The target was a DUF2007 domain-containing protein from Flavobacterium, possibly one domain of it: MGLMKVFSGDEILAIALKTKLEEAGIETLMRNNNQSAIVLGTGGSIAVEIFIDESKYGKADPIITDFKMNL

The starting binder was an antibody Fv: VH: EVQLVESGAEVKKPGSSVKVSCKASGGKFNAYAVSWVRQAPGQGLEWMGGIYLYSGTTNYAQKFQGRVTITADRSTSTVYMELSGLRSEDTAVYYCARRPLFDGEGYGILWGRGTLVTVSS VL: QSVLTQPPSASGTPGQRVTISCSGSSSNIGSYYVYWYQQLPGTAPKLLIYRDDNRPSGVPDRFSGSKSGTSASLAISGLRSEDEADYYCATDDTSLNAGVFGGGTKLTVL

The two are predicted to dock like this:
């Protein structure tokens, strides 16, 4: 089972996208590259990453695309 | 091309309030966070607070807590910063700065041109 | 007074390399990405370095950022007269629950 990264950004958007993917039955893995979270700062923690099973990319891609387009 | 357009310079009396606007042309509104940063004459940059446009969540520097309010209007793509109880030491240029919330979105961190607010009696 | 300490001034001659330090703590530089901003006289700040050591498109590669522990550094090689500006480091701070800027460094090119 191979994992692929499909998102990297601030935690608030990562959680929202994770929710949409899981509502569609796609298991996600989130990786946060910071020790602590702060609500808004000068640059933020844009390093929250979401991974999915690469076999699910066909189902995930339109969901991710739609999420980004409707922001 | 995305630009941040701030409202014009203001002259205010002590004790009053000021509301500075920052309008973004272009880009997805909710894909960004906006910070407000001020700079008094001859001084450095001072972070005041910010807003996540997706959630409306705000955070304020402790120095400004209770005096600053940051709001947003999606329909006009405009973010506002209101500072109350103005004093002469609030004389400064007020910048808005916008950053993307995920990789591959927008044009990186952009700054407005700044709004001079002068507080004098 | 900022929790991020920068030298108030720096200088160099054209062609030389200068570095500008930014000293913090585990509650800021040790936990979060560092950003550097250039502010030319009379203008708004401009992003120079993001996420410790990355350059945005359009920023020359003679500008570089680095971080070690709780300190960050901006290096400018091949110094030019147009580099004369104020330089600020910025990051977030857990203890303050806020963004912070360093006090700024005025770079003079002699």
């Amino acid at each position: 089972m191979g994992l692929m990264k499909v998102f990297s950004g601030d935690e608030i958007l990562a959680i929202a996208l994770k929710t949409k993917l899981e509502e569609a039955g796609i298991e996600t893995l989130m990786r946060n590259n910071n020790q602590s979270a702060i609500v808004l700062g000068t640059g933020g923690s844009i390093a929250v990453e979401i991974f999915i099973d690469e076999s699910k990319y066909g189902k995930a891609d339109p969901i991710i695309t739609d999420f980004k387009m409707n922001l | 091309e995305v630009q941040l357009v701030e409202s014009g310079a203001e002259v205010k009396k002590p004790g009053s309030s000021v509301k500075v606007s920052c309008k973004a042309s272009g880009g997805k509104f909710n894909a960004y966070a906006v910070s407000w940063v001020r700079q008094a004459p001859g001084q450095g940059l001072e972070w005041m607070g910010g807003i996540y446009l997706y959630s409306g969540t705000t955070n304020y520097a402790q120095k400004f807590q209770g005096r600053v309010t940051i709001t947003a209007d999606r329909s006009t793509s405009t973010v506002y910063m209101e500072l109350s109880g103005l004093r002469s030491e609030d004389t400064a240029v007020y910048y808005c700065a916008r950053r993307p919330l995920f990789d591959g979105e927008g044009y990186g961190i952009l700054w407005g041109r700044g709004t001079l607010v002068t507080v004098s009696s | 007074q900022s929790v991020l300490t920068q030298p108030p001034s720096a200088s160099g001659t054209p062609g030389q390399r200068v570095t500008i330090s930014c000293s913090g703590s585990s509650s800021n530089i040790g936990s979060y990405y560092v950003y550097w901003y250039q502010q030319l006289p009379g203008t708004a700040p401009k992003l120079l370095i993001y996420r410790d050591d990355n350059r945005p498109s359009g920023v020359p590669d003679r500008f570089s950022g680095s971080k070690s522990g709780t300190s960050a550094s901006l290096a400018i090689s091949g110094l030019r007269s147009e580099d004369e500006a104020d330089y600020y480091c910025a990051t977030d701070d857990t203890s303050l629950n806020a963004g912070v800027f360093g006090g700024g460094t005025k770079l003079t090119v002699l």

The site comprised a strand (F7 to D10), helical residues (I12, L13, A16, F67 to M69), the terminal L71, and a long, glycine-rich loop from N34 to I46 leading into A47. Target residues carry no prefix here, whereas H: and L: mark the heavy and light chains, each numbered sequentially. Initially, CDR-H3 lay along the strand, with H:R99 salt-bridged to D10. CDR-H1 and CDR-H2 covered the helical surface, and the light chain mainly met the long loop. All structures and binding outcomes below came from a computational model, not from experiment.

## Round 1

H:G50F/L:T94F left predicted binding essentially unchanged. The new ring in CDR-H2 rested against L40, which glycine had only grazed, while L:F94 found no stable partner. Contacts with G41, T42 and G43 disappeared elsewhere, possibly offsetting the added hydrophobic contact.

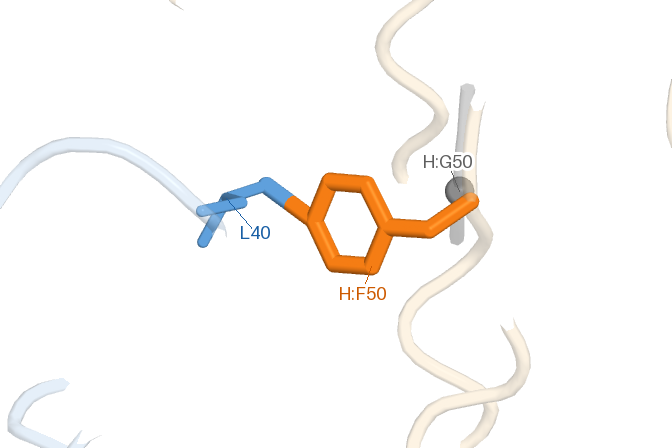
H:G50F beside L40, with the old side chain in gray, the new in orange and the target in blue. These views use one predicted model apiece and draw its polar contacts as dashes; the description keeps to bonds found in a majority of the models.

## Round 2

H:F102L/H:D103P/L:Y32R also made no appreciable predicted difference. In CDR-H3, leucine kept F7 and L13 but no longer reached K68 or L71. Proline, which has no backbone NH, gave up the hydrogen bonds to S8 and lay against S8 and I46. L:R32 stayed peripheral.

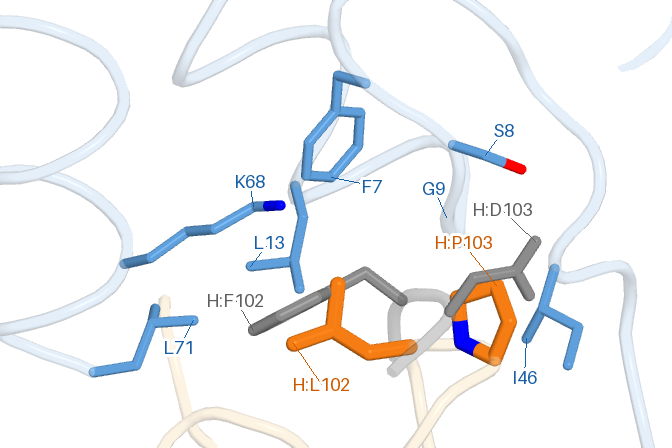
H:F102L and H:D103P near F7, S8, L13 and I46.

## Round 3

H:I51F/L:Y32H/L:D92F produced a predicted loss, and the complex could not be modelled reliably. The first two positions had scarcely met the target, but L:D92 in CDR-L3 had hydrogen-bonded to the T42 backbone. Phenylalanine could not do that, although the swaps' separate effects were unknown.

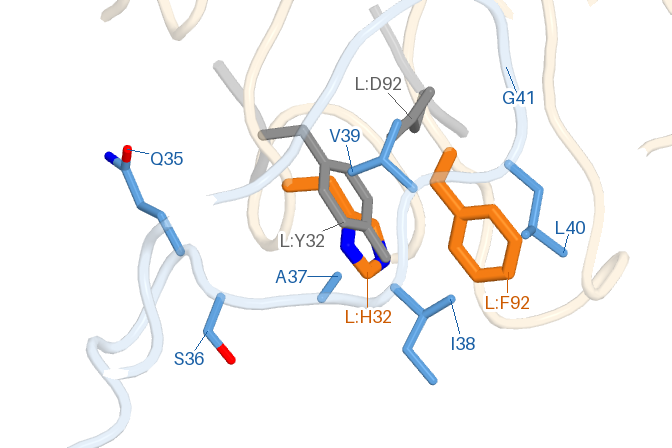
L:D92F and L:Y32H beside loop residues Q35 to G41.

## Round 4

With H:G50S/L:Y32L, predicted binding held level. Both positions remained at the margin of the interface. New contacts from H:S35 and H:W47 to L40 accompanied losses elsewhere, including that between H:Y52 and L40.

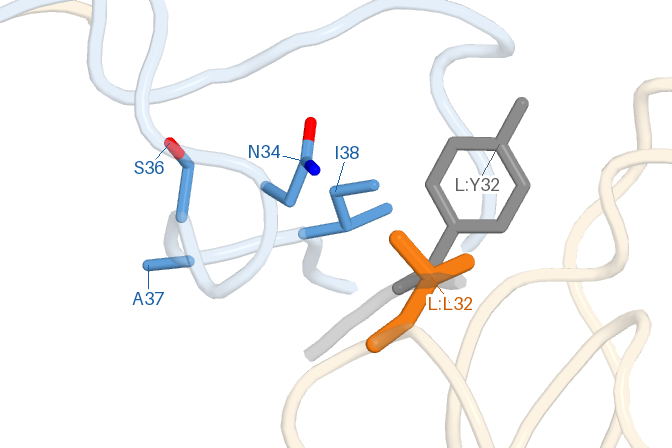
L:Y32L near N34, S36, A37 and I38.

## Round 5

H:Y54N/L:Y33E caused a large predicted loss, leaving no dependable model of the complex. H:Y54 in CDR-H2 had covered I12, L13, A16 and L71, and L:Y33 in CDR-L1 had touched A47. Smaller, more polar side chains probably suited these nonpolar partners poorly.

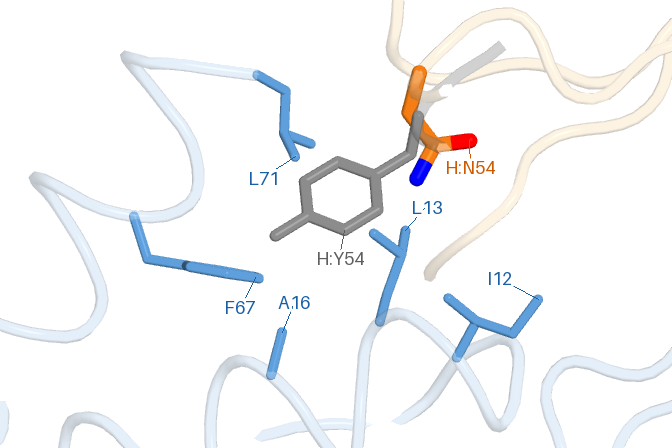
H:Y54N facing I12, L13, A16 and L71.

## Round 6

A predicted loss followed H:A31S/H:T57E/H:D103P, and the binder's placement became uncertain. H:A31 had touched L71, H:T57 had skimmed L40, and H:D103 had bonded to S8. Because the same proline was tolerated in round 2, it could not simply be blamed. Added polarity near the two leucines may have contributed.

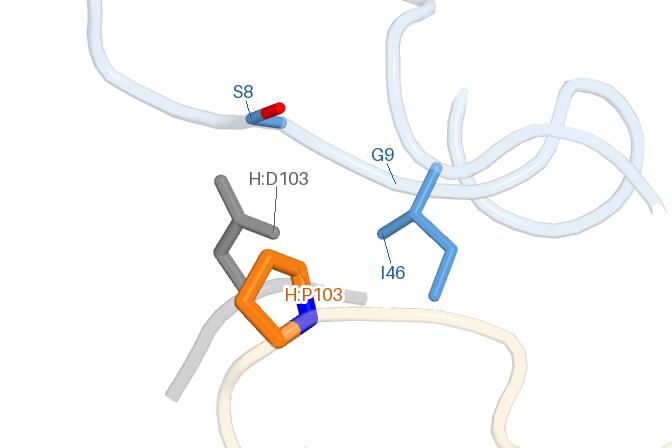
H:D103P beside S8, G9 and I46.

## Round 7

H:Y54N/L:Y35W gave a predicted loss without a trustworthy structure. Tryptophan removed the hydroxyl of L:Y35, the likely donor in its bond to the G43 backbone. This second loss involving H:Y54N suggested that the hydrophobic patch favored the aromatic ring, though the swap was never tested alone.

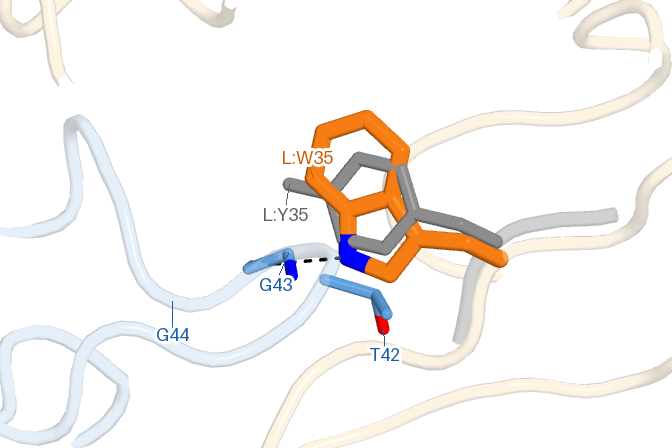
L:Y35W near T42, G43 and G44.

## Round 8

H:K28Y/L:S31P resulted in a predicted loss, again with no well-defined binding mode. The flexible H:K28 in CDR-H1 had lain along K68, M69 and L71, whereas L:S31 had only brushed N34 and Q35. Either the stiff ring or proline's constraint on CDR-L1 could have been responsible.

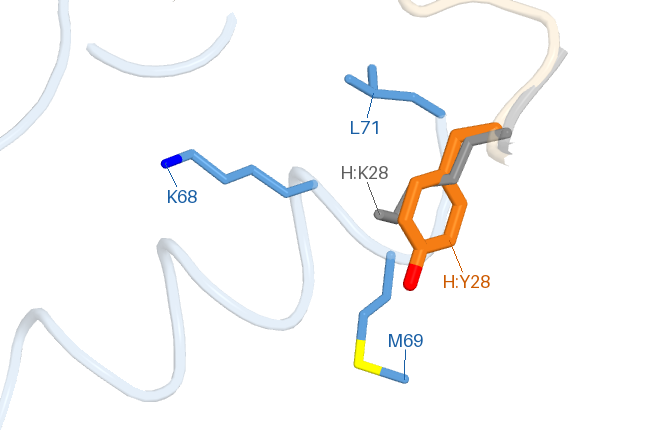
H:K28Y next to K68, M69 and L71.

## Round 9

H:K28R/L:Y33T was neutral in the prediction, so the starting design remained the current lead. Arginine, long and cationic like lysine, kept L71 and hydrogen-bonded to the K68 backbone. Threonine lost the A47 contact, suggesting that a ring at L:33 was dispensable here.

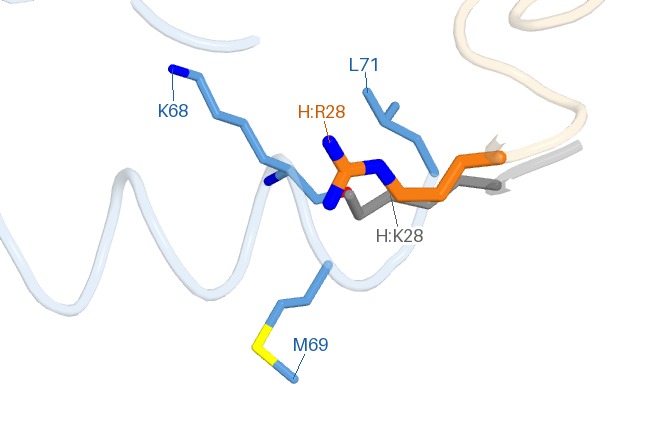
H:K28R alongside K68, M69 and L71.

## Round 10

H:F102L/H:D103H/L:G99N delivered a predicted gain and became the current lead. Leucine retained all of the phenylalanine's partners. Histidine preserved the backbone pairing with S8 and, though the other S8 bond went, added contacts with G9 and A47 and a hydrogen bond to D10. Replacing a carboxylate near the acidic D10 plausibly helped, but no swap was isolated. L:N99 in CDR-L3 touched the long loop only lightly.

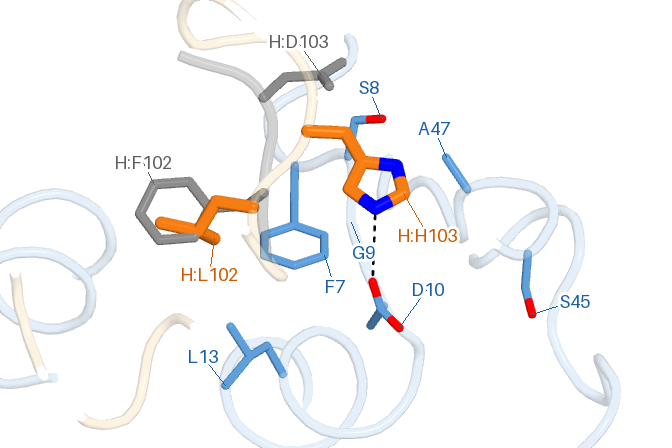
H:F102L and H:D103H among F7, S8, G9, D10, L13 and A47.

## Round 11

H:Y52I/L:Y32L/L:D92S brought a further predicted gain and was carried forward as the current lead. Isoleucine exchanged the tyrosine's hydrogen bond to D10 for contact with T42, L:32 moved from S36 to A37, and L:S92 sat loosely against the loop. H:H103 additionally reached I38 and the D10 backbone. Smaller side chains may have let the loop settle closer, although L:Y32L had brought no gain in round 4.

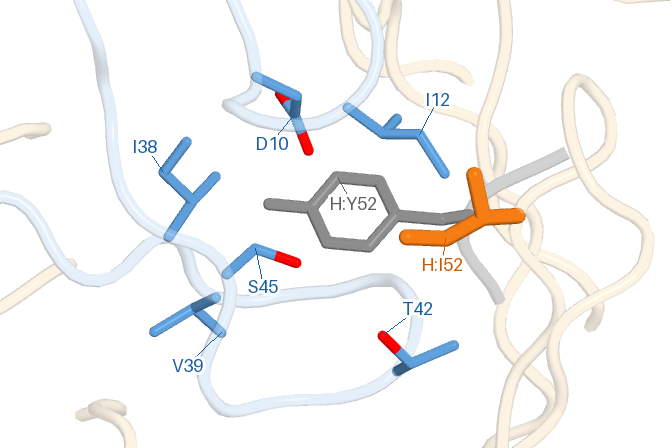
H:Y52I near D10, I12 and T42.

## Round 12

Restoring starting residues through H:H103D/L:L32Y/L:N99G led to a predicted loss. Aspartate still paired with S8 but lost D10, I38 and A47, while glycine relinquished the V39 contact that L:N99 had by then acquired. The binder shifted, and the tyrosine's wider contact with the loop evidently did not compensate.

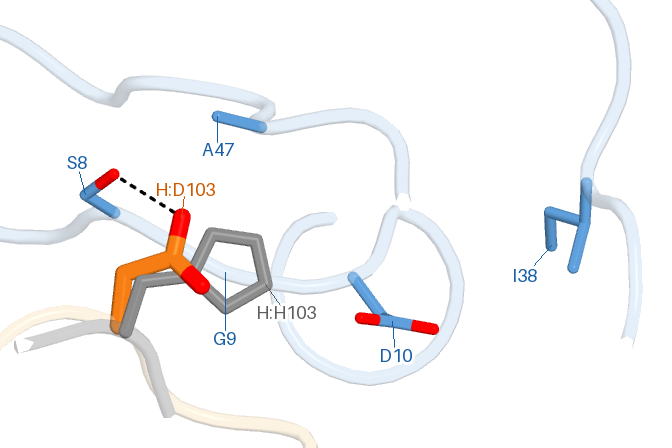
H:H103D among S8, G9, D10, I38 and A47.

## Round 13

For H:I52Y/H:H103D/L:N99G, the predicted loss was large. Tyrosine made hydrogen bonds to T42 and the G43 backbone, but aspartate again lacked the histidine's reach, glycine left V39, and H:R99 and H:I109 lost L40. The swaps shared with round 12 implicated H:H103, L:N99 or both.

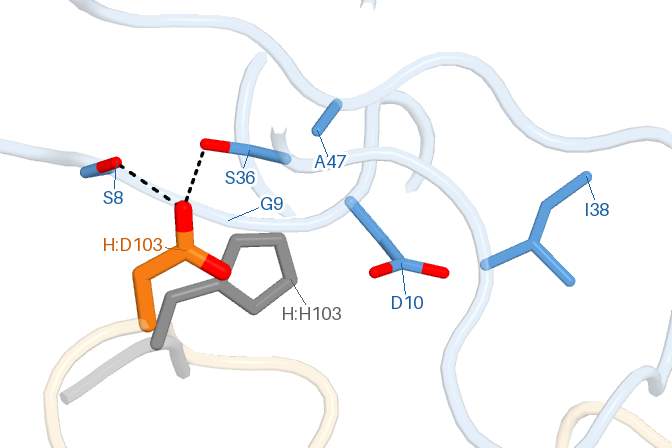
H:H103D near S8, D10, I38 and A47.

## Round 14

H:R99F/H:L101R/H:H103Y incurred a large predicted loss, and no credible complex emerged. All of these CDR-H3 positions had engaged D10. Phenylalanine could not form the salt bridge, arginine put a charge where leucine had met L13, and tyrosine may have been too large for the histidine's place.

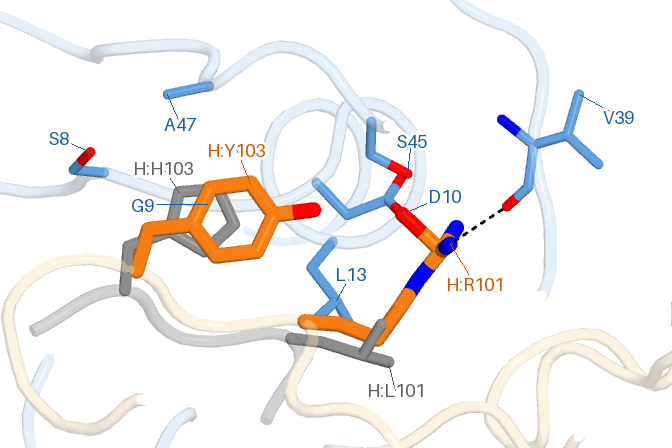
H:H103Y and H:L101R around S8, D10, L13 and A47.

## Round 15

H:R99H/L:N99A likewise gave a large predicted loss. Histidine kept the bond to the L40 backbone but, being shorter and mostly uncharged, lost the D10 salt bridge and the I38 contact. Alanine touched L40 instead of V39, and H:W47 and H:N59 released T42. Together with round 14, this pointed to a need for arginine opposite D10.

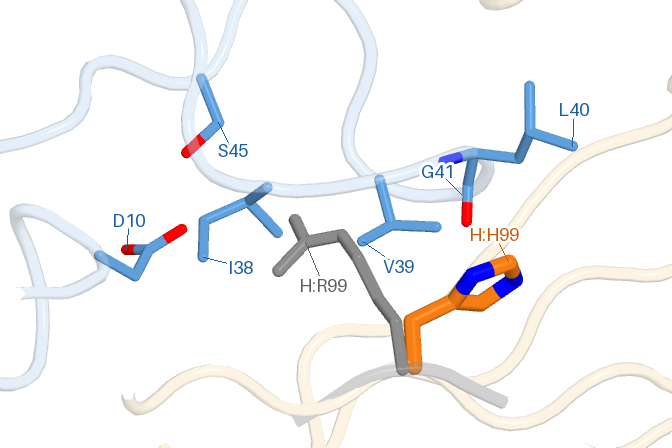
H:R99H near D10, I38, V39 and L40.

## Round 16

A large predicted loss came with H:H103P/L:N99G, whose bound arrangement was unresolved. Proline could not reproduce the histidine's hydrogen bonds to S8 and D10, and glycine had no side chain to offer V39. Proline's acceptability in round 2 had been relative to a design with neither H:H103 nor L:N99.

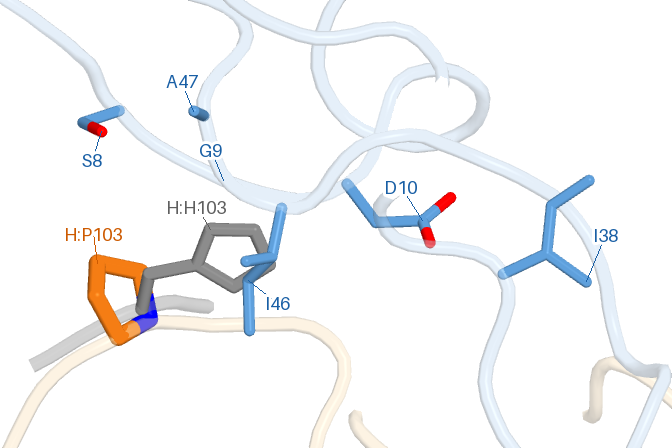
H:H103P beside S8, G9, D10 and A47.

## Round 17

H:I52V/L:T91E yielded a predicted gain and became the current lead. Valine only grazed I12 and T42, and glutamate, like threonine before it, hardly met V39, so their own contacts did not explain the result. Nearby, L:S92 gained A37 and a bond to the G44 backbone, and L:T94 reached G44, while other contacts with A37, V39 and L40 lapsed. The loop may have been reseated.

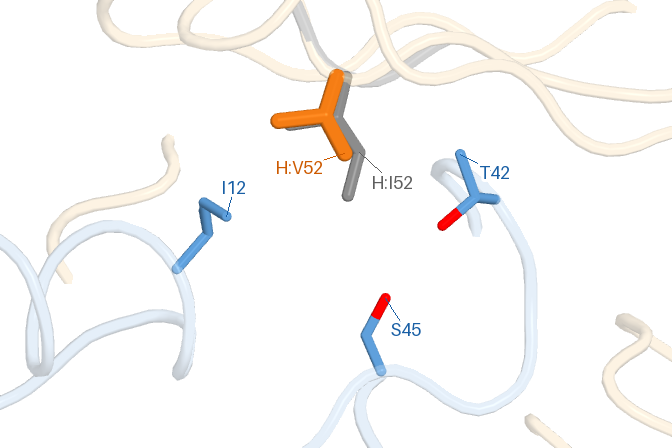
H:I52V near I12, T42 and S45.

## What the target favored

The best design came from round 17: VH: EVQLVESGAEVKKPGSSVKVSCKASGGKFNAYAVSWVRQAPGQGLEWMGGIVLYSGTTNYAQKFQGRVTITADRSTSTVYMELSGLRSEDTAVYYCARRPLLHGEGYGILWGRGTLVTVSS VL: QSVLTQPPSASGTPGQRVTISCSGSSSNIGSLYVYWYQQLPGTAPKLLIYRDDNRPSGVPDRFSGSKSGTSASLAISGLRSEDEADYYCAESDTSLNANVFGGGTKLTVL

It carried H:Y52V/H:F102L/H:D103H and L:Y32L/L:T91E/L:D92S/L:G99N, with a confidently modelled interface and a large predicted gain over the start.

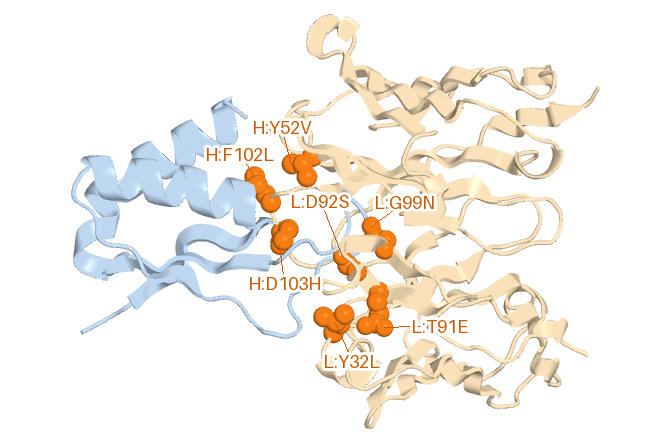
The final complex, with the target in pale blue, the binder in pale orange and side chains differing from the start as orange spheres.

At the strand, the predictions favored a CDR-H3 that paired its backbone with S8 and D10 through H:H103 and H:L101, and surrounded D10 with the charge of H:R99 and the hydrogen-bonding ring of H:H103. On the adjoining hydrophobic surface, they favored an aromatic H:Y54 over I12, L13, A16 and L71, with nonpolar side chains at H:101 and H:102. Lysine or arginine suited H:28 at its edge.

The long loop offered mainly backbone groups, and the favored design met them with compact polar residues, including H:S35, H:N59, L:S92 and L:N99, supported by H:W47 and L:Y35. A small aliphatic residue at H:52 accompanied the later predicted gains.

The predictions argued against removing the arginine opposite D10, giving up H:H103 and L:N99 together, or placing a small polar residue at H:54. Extra bulk against the loop brought no predicted benefit. Since every round combined swaps, these preferences remained inferences about individual positions.